Mutating an antibody against a Sinomonas Hpt domain protein

The target is an Hpt domain-containing protein from Sinomonas, possibly just one domain of it, and the binder is an antibody Fv. Every structure and outcome described here is computed, not measured.

Target sequence: MTGVLPIIELGRLEALARDLDSWDDVLDFAGKFLQLLPARLGAITAALQKDDQEAAHIALVSLAASSGAVGALQLEHDARLADQEVRAGRMGEARGWSPGLRDDAVKLKAALEALLRPF

Starting antibody: VH: QVQLVQSGGEVKKPGASVKVSCKASGYTFTSLIISWVRQAPGQGLEWMGWIIVGLRIKKYAQKVQGRVSMTIDTHTSTANMELRSLRSDDTAVYYCAKTEDFSTGDGLNFVIDVWGQGTTVTVSS VL: DVVMTQSPLSLPVTLGQPASISCRSSQSLVDSNGNTYLSWFQQRPGQSPRRLIYKGSNRASGVPDRFSGSGSGTDFTLKISRVEAEDVGVYYCMQSADFLLTFGGGTKVEIK

Backbone model:
């Protein structure tokens, strides 16, 4: 169900800022998350193409957790659904998630960059 | 039920700066998004920018970019807007407003909701 | 930049009669899933603005059901089904796409 969840849930970032007692550290973390995102998606795609169930699972769980931490709820949700397919051994269905995960990432990058630019 | 109470009116000379304060109550302050909007006498509403209180993320309208600063004081639950290098055409009522986040996976959407009472700033020589 | 145009600039109305205010945007404010990035505000004389309609057609809390919002694409309408004396004031549309906010120029509603 693409587009149902927020691209960015500000409440997650705000909670993290309270936990770390620093909004600057949260914004830096979000920026670094975006910098690593292409490589993470590349690793997921490669693992799925090789039918490497264990590598795909680890990479998808890691993406879901990191996405949740920065409030990227749509990406977190879709990564967990893709992982359900991997855990069930339905690797063909899991490969079908790669385009959607890339679309989520494109939308997230655009939204977060628009949010962080002062003008 | 959020309430926004603004600082009192100000008279300034051209070239000076003004700081308008907006004290919030009835809501968790660090969960607010505050917009600033001004209205010159007899004119329409002009959006100046917003600030996400808990993250200090700011967006300024291009027309005032470079002259405006939006800041937060969490100890007093107060959002501040400073406008520098004042000109006579900056004479206006300045409003702060609580802004809701209606963004979805399909699009970004910040919508103004509750408004403060306004602060009149008069810039005259 | 999104340009918001309201018409008419001034709208004299008769008590008890309907009134319509038009707002047009330079680009679509409705996405392919029906999300609408348009709101309406009322400013009574001497008062702060208040929100009437958000997301195109949703009435804000405490707003009478004689107010309704409609439209799609680039054309939007605020209707007052039966004008009352307290409806005097200036009405503004506002677009809110992509974190940027733009108000229309306003429509002044006056009783004849």
């Amino acid at each position: 169900m693409t587009g149902v969840l927020p691209i960015i849930e500000l409440g997650r970032l705000e909670a993290l800022a309270r936990d770390l007692d620093s909004w600057d550290d949260v914004l830096d973390f979000a920026g670094k998350f975006l910098q690593l995102l292409p490589a993470r998606l590349g690793a997921i795609t490669a693992a799925l193409q090789k039918d490497d169930q264990e590598a795909a699972h680890i990479a998808l769980v890691s993406l879901a957790a990191s996405s949740g931490a920065v409030g990227a709820l749509q990406l977190e949700h879709d990564a967990r659904l893709a992982d359900q397919e991997v855990r069930a051994g339905r690797m063909g269905e899991a490969r079908g998630w790669s385009p959607g995960l890339r679309d989520d990432a494109v939308k997230l990058k655009a939204a977060l960059e628009a949010l962080l630019r002062p003008f | 039920q959020v309430q926004l109470v603004q600082s009192g009116g100000e008279v300034k000379k051209p070239g000076a700066s003004v700081k308008v304060s907006c004290k919030a109550s009835g809501y968790t302050f660090t969960s607010l998004i505050i917009s600033w909007v001004r209205q010159a006498p007899g004119q329409g509403l002009e959006w100046m920018g917003w600030i996400i209180v808990g993250l200090r993320i700011k967006k300024y309208a291009q027309k005032v970019q470079g002259r405006v600063s939006m800041t937060i004081d969490t100890h007093t639950s107060t959002a501040n807007m400073e406008l520098r290098s004042l000109r006579s055409d900056d004479t206006a009522v300045y409003y702060c407003a609580k802004t809701e986040d209606f963004s979805t996976g399909d699009g970004l959407n910040f919508v103004i909701d509750v408004w403060g009472q306004g602060t009149t700033v008069t810039v005259s020589s | 930049d999104v340009v918001m145009t309201q018409s008419p600039l001034s709208l004299p109305v008769t008590l008890g009669q309907p009134a319509s205010i038009s707002c047009r945007s330079s680009q679509s404010l409705v996405d392919s899933n029906g999300n609408t990035y348009l709101s309406w505000f009322q400013q009574r004389p001497g008062q702060s603005p208040r929100r009437l309609i958000y997301k195109g057609s949703n009435r804000a809390s405490g707003v009478p059901d004689r107010f309704s919002g409609s439209g799609s694409g680039t054309d939007f309408t605020l209707k007052i089904s039966r004008v009352e004396a307290e409806d005097v004031g200036v009405y503004y549309c506002m677009q809110s796409a992509d974190f940027l906010l733009t108000f229309g120029g306003g429509t002044k509603v006056e009783i004849k």

The site combines helical residues, including Leu10, Leu13, Glu14, Trp23, Leu27, Ala114 and Leu115, with loops near both ends of the target, Gly3 to Ile8 and Arg117 to Phe119. Numbering is sequential along each chain. Antibody residues are marked heavy or light, and unmarked residues belong to the target.

1. What does heavy Val53Asp + Gly105Pro + Asp106Ser do to the starting design? Heavy Val53 in CDR-H2 has no steady contact. In CDR-H3, heavy Gly105 hydrogen-bonds backbone to backbone with Gly3 and Leu5, and heavy Asp106 rests on Gly3. Result: A large predicted loss. No reliable pose emerges, and no single mutation can be blamed.

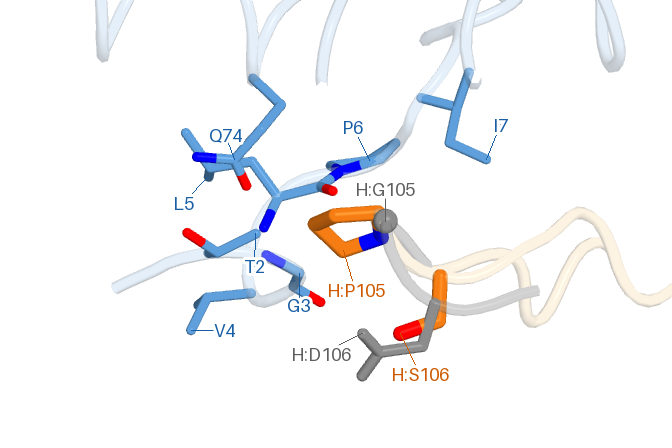
Heavy Gly105Pro + Asp106Ser on the earlier pose near Gly3 to Ile7, with old side chains gray, new ones orange and target residues blue. Dashes in these pictures mark polar contacts in a single prediction; the text goes by what most predictions agree on, which may be fewer bonds.

2. How does heavy Ile52Phe fare? This CDR-H2 isoleucine lies against Leu10. Result: The mutant scores below the starting design. The ring touches Leu10 and Glu14, and heavy Thr30 gains a hydrogen bond to Glu14, so the contacts do not explain the loss.

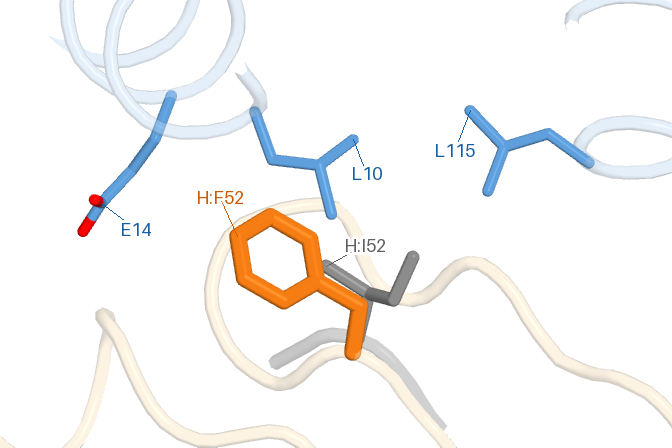
Heavy Ile52Phe with Leu10, Glu14 and Leu115.

3. What about heavy Thr104Val in CDR-H3? The threonine only grazes Gly3, Leu5, Pro6 and Ile7. Result: A predicted gain, making this the best design so far. Valine packs against Val4, while heavy Thr30 and Ser31 gain hydrogen bonds to Arg18. Exchanging a hydroxyl for a methyl probably suits this nonpolar neighbor.

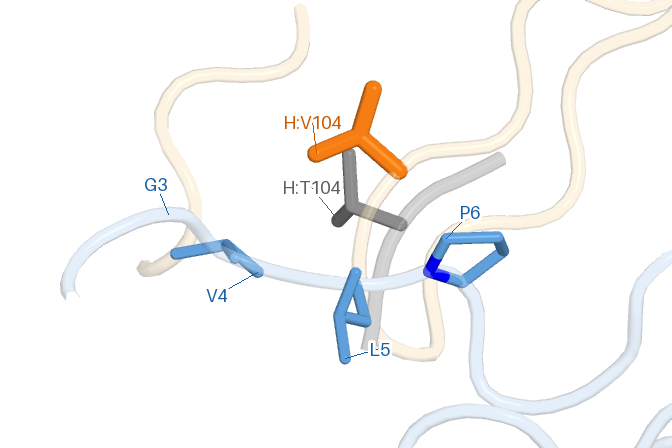
Heavy Thr104Val beside Gly3, Val4, Leu5 and Pro6.

4. What follows from heavy Val104Asp, which puts a charge where valine meets Val4? Result: The mutation is computed to be unfavorable. Aspartate hardly reaches Val4, heavy Ile52 leaves Leu10, and some contacts with Arg18 vanish. In this loop conformation, a carboxylate seems a poor substitute for hydrophobic packing.

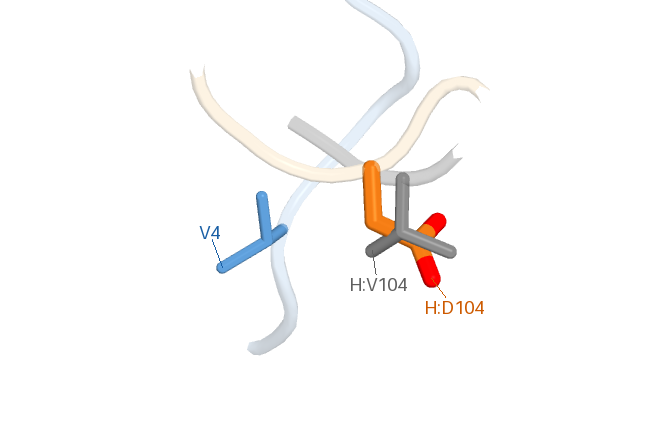
Heavy Val104Asp beside Val4.

5. How does heavy Leu55Met compare? The leucine, in CDR-H2, sits against Leu13 and Glu14. Result: It is predicted to be severely damaging, leaving no dependable pose. Methionine is also hydrophobic, so leucine's compact, branched shape may matter here.

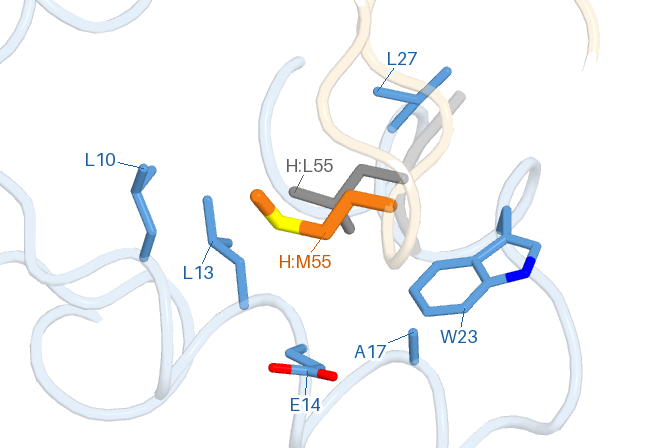
Heavy Leu55Met among Leu13, Glu14, Ala17 and Trp23.

6. What does light Phe99Trp do? This CDR-L3 ring covers Ala114 and Leu115. Result: It is predicted to be tolerated, with no clear change, and phenylalanine stays. Tryptophan keeps the Leu115 contact but not the Ala114 one, suggesting that a larger ring fits without adding anything.

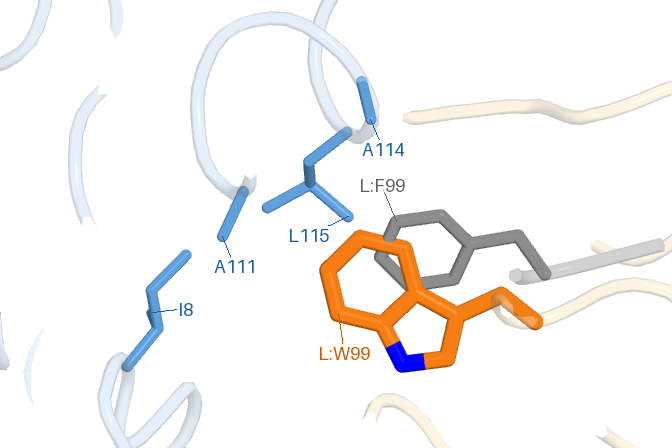
Light Phe99Trp near Ala111, Ala114 and Leu115.

7. What happens with heavy Gly105Leu? In the best design so far, the glycine's backbone hydrogen-bonds with the backbone of Leu5 and Ile7. Result: The mutant scores far below that design and has no convincing pose. A long, branched side chain may crowd the closely approaching loops.

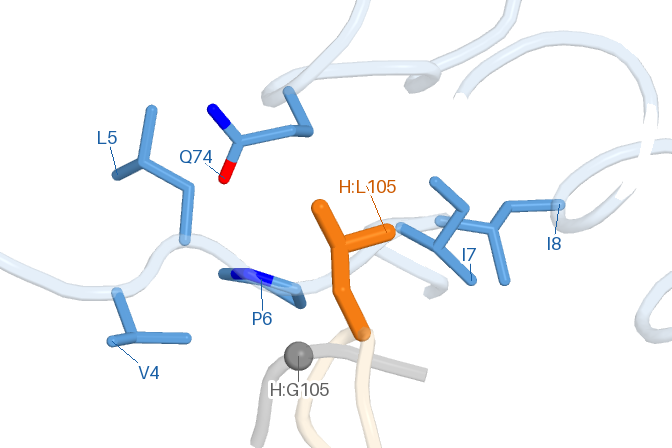
Heavy Gly105Leu on the earlier pose, beside Val4 to Ile8 and Gln74.

8. How does heavy Gly54Ala + heavy Asp106Glu + light Asn33Phe perform? Heavy Gly54 in CDR-H2 brushes Ala17 and Trp23, heavy Asp106 lies against Ile7 and Lys107, and light Asn33 in CDR-L1 has no steady contact. Result: The combination is computed to be unfavorable. The alanine meets Glu14, the glutamate forms a salt bridge with Lys107 but leaves Ile7, and the phenylalanine skims Met1. The cause cannot be separated out, but a new salt bridge evidently guarantees nothing.

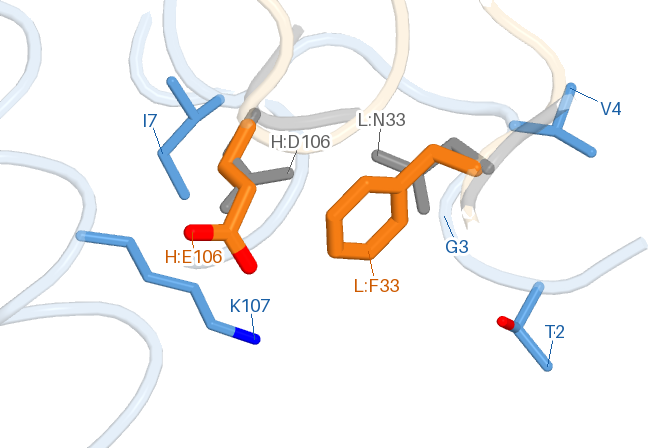
Heavy Asp106Glu + light Asn33Phe near Val4, Ile7 and Lys107.

9. What about heavy Ser31Thr + Arg56Asn + Leu108Ile? Heavy Ser31 in CDR-H1 hydrogen-bonds to Arg18, heavy Arg56 in CDR-H2 leans on Trp23, and heavy Leu108 in CDR-H3 currently has no steady contact. Result: The mutant scores level with the best design so far and is not kept. The threonine grazes Glu14, the asparagine still meets Trp23, and the isoleucine brushes Ile7. Contacts with Arg18 and Leu116 disappear, perhaps offset by a hydrogen bond from the heavy Gly54 backbone to Trp23.

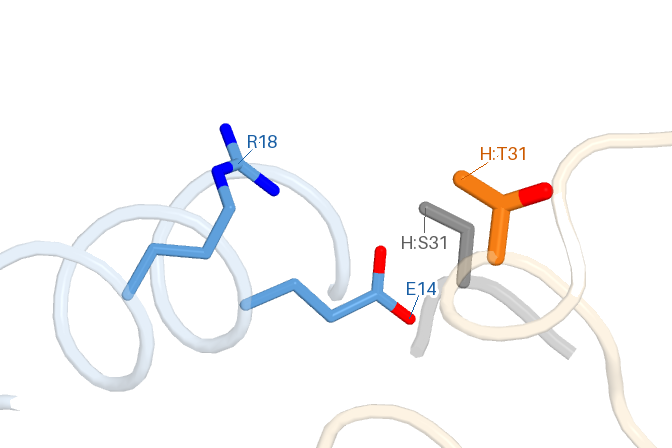
Heavy Ser31Thr with Glu14 and Arg18.

10. What does heavy Gly105Pro do alone, replacing the glycine whose backbone pairs with Leu5 and Ile7? Result: It is predicted to be advantageous and is carried forward. Proline packs against Gly3, Val4 and Leu5, while heavy Val104 gives up Val4 and takes over the backbone bond to Ile7. The compact ring may stiffen the loop in a useful shape. Mutant 1 therefore probably suffered from its other mutations or its different background.

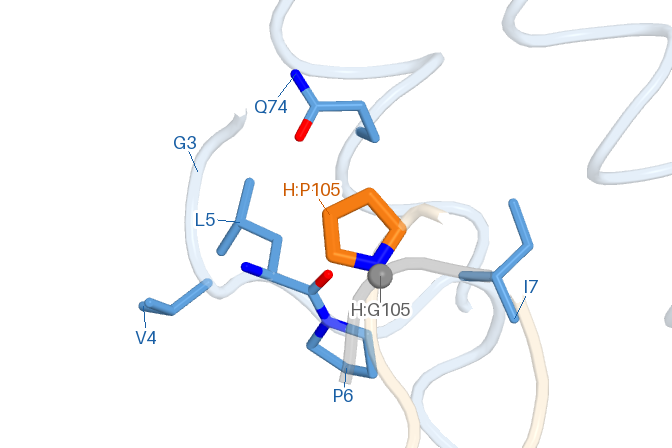
Heavy Gly105Pro beside Gly3, Val4, Leu5 and Gln74.

11. How does heavy Ile57Val compare? This CDR-H2 isoleucine touches Leu27 and Leu115. Result: A predicted loss. Valine keeps both partners, and heavy Lys59 gains Phe119 while heavy Leu108 loses Ala111. With one carbon fewer, valine may fill the space between the leucines less well.

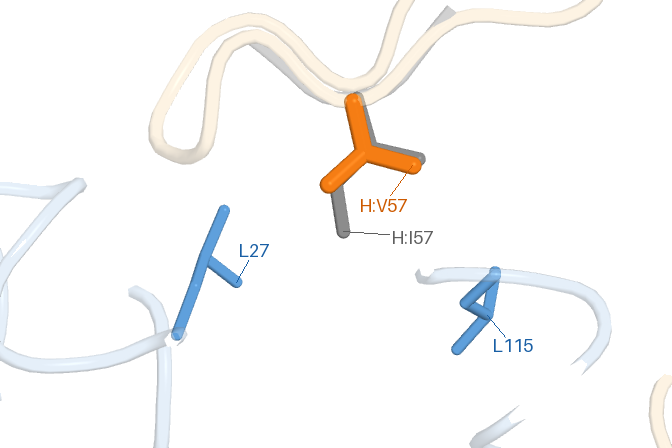
Heavy Ile57Val with Leu27 and Leu115.

12. What comes of light Phe99Arg, replacing the ring over Ala114 and Leu115? Result: The mutant scores below the best design so far. Arginine touches Ala114 and hydrogen-bonds to the Phe119 backbone, but no longer packs on Leu115. A flexible, charged chain probably covers this nonpolar patch less well than a ring.

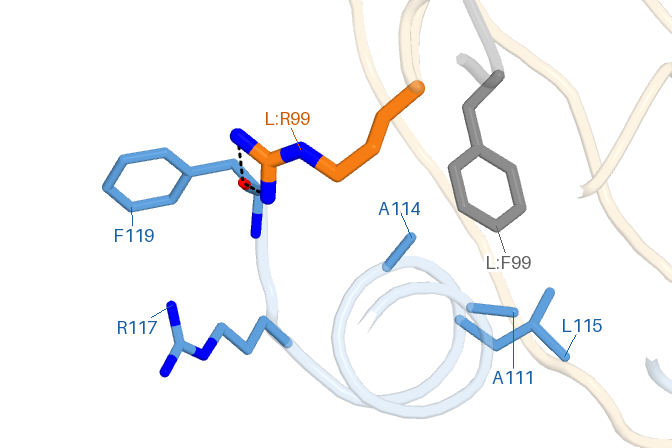
Light Phe99Arg near Ala114, Leu115 and Phe119.

13. What is the effect of heavy Phe110Leu? This CDR-H3 ring contacts both Leu10 and Leu115. Result: It is computed to be strongly unfavorable, with no trustworthy pose. Leucine may be too small to span these two helical residues.

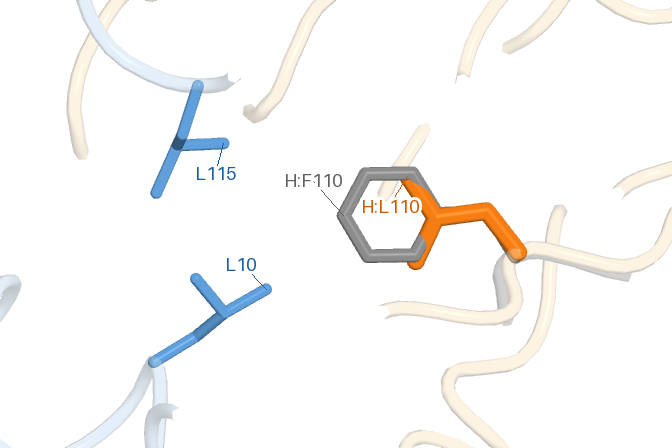
Heavy Phe110Leu with Leu10 and Leu115.

14. How does heavy Leu55Lys fare, at the position facing Leu13 and Glu14? Result: The predicted loss is large, and the model finds no reliable pose. Lysine could in principle pair with Glu14, but like methionine it is long and unbranched, which again suggests a need for leucine's shape.

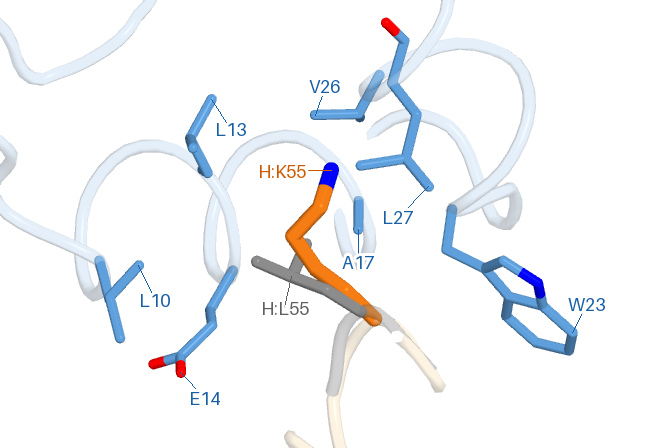
Heavy Leu55Lys on the earlier pose, among Leu13, Glu14, Trp23 and Leu27.

15. What about heavy Val104Asp + heavy Asn109Gln + light Phe99Tyr? Heavy Val104 pairs its backbone with Ile7, heavy Asn109 in CDR-H3 has no steady contact, and light Phe99 covers Ala114 and Leu115. Result: The trio is computed to be favorable and becomes the best design so far. The aspartate keeps the backbone bond, the glutamine has no steady partner, and the tyrosine retains the ring's packing while hydrogen-bonding to the Ala111 backbone. Heavy Asp101 and Ser103 also gain contacts with Leu10 and Pro6, respectively. No mutation can be credited alone, though aspartate may cost less than in mutant 4 because this position no longer packs on Val4.

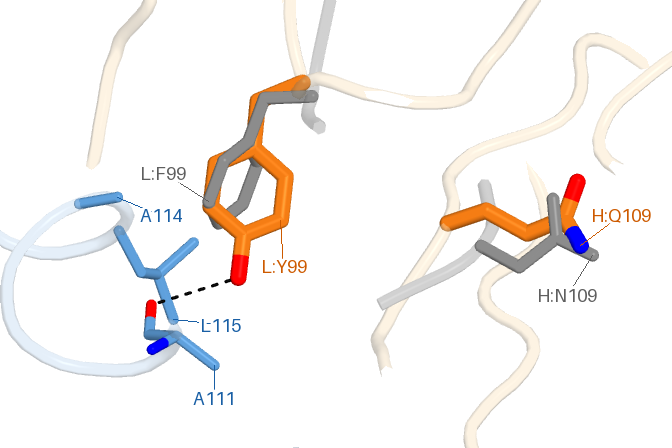
Light Phe99Tyr + heavy Asn109Gln, with Ala111, Ala114 and Leu115.

16. What does heavy Thr30Leu do? This CDR-H1 threonine now makes only glancing contact with Glu14 and Arg18. Result: It is predicted to be highly damaging, and no credible pose remains. Such faint contacts do not explain so large an effect.

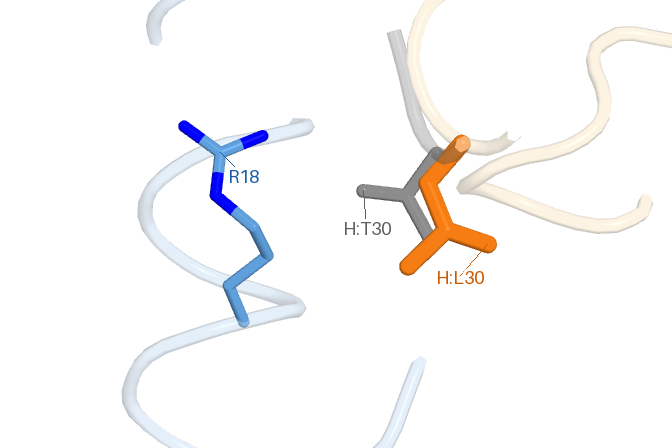
Heavy Thr30Leu near Arg18.

17. How does heavy Thr30Asp + Gly107Leu + Leu108Thr perform? Heavy Thr30 skims Glu14 and Arg18, while in CDR-H3 heavy Gly107 brushes Ile7 and heavy Leu108 rests on Ile8. Result: The mutant scores far below the best design so far, without a dependable pose. Crowding near Ile7 or weaker packing on Ile8 could contribute, but none of the mutations is isolated.

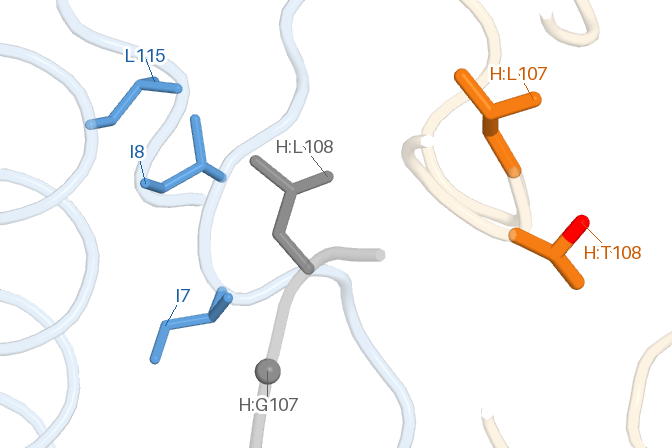
Heavy Gly107Leu + Leu108Thr on the earlier pose, near Ile7, Ile8 and Leu115.

The best design overall is mutant 15, which differs from the start by heavy Thr104Asp + heavy Gly105Pro + heavy Asn109Gln + light Phe99Tyr. It scores far above the starting design, with a confidently predicted interface.

Final antibody: VH: QVQLVQSGGEVKKPGASVKVSCKASGYTFTSLIISWVRQAPGQGLEWMGWIIVGLRIKKYAQKVQGRVSMTIDTHTSTANMELRSLRSDDTAVYYCAKTEDFSDPDGLQFVIDVWGQGTTVTVSS VL: DVVMTQSPLSLPVTLGQPASISCRSSQSLVDSNGNTYLSWFQQRPGQSPRRLIYKGSNRASGVPDRFSGSGSGTDFTLKISRVEAEDVGVYYCMQSADYLLTFGGGTKVEIK

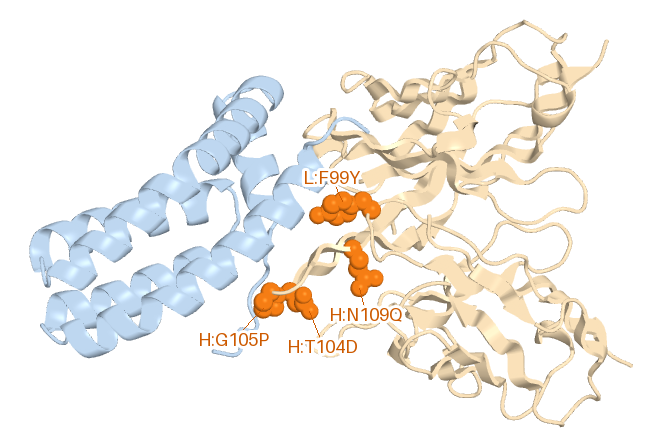
The final complex, with the target pale blue, the antibody pale orange and the changed side chains as orange spheres.

What does this target want from a binder? On its helices, the predictions favor well-fitted hydrophobic side chains: heavy Ile52 on Leu10, heavy Leu55 on Leu13 and Glu14, heavy Ile57 on Leu27 and Leu115, and heavy Phe110 across Leu10 and Leu115. Light position 99 suits an aromatic ring over Ala114 and Leu115.

Along the target's N-terminal loop, they favor proline at heavy 105, with heavy Ser103 and Asp104 hydrogen-bonding to the target backbone. The preferred side chain at heavy 104 appears to depend on its surroundings. In the final model, heavy Lys59 also bonds to the backbone of Ala114, Leu115 and Arg117, and heavy Asp106 pairs with Lys107.

The predictions argue against phenylalanine at heavy 52, long unbranched chains at heavy 55, smaller residues at heavy 57 or 110, leucine at heavy 30 or 105, and arginine at light 99.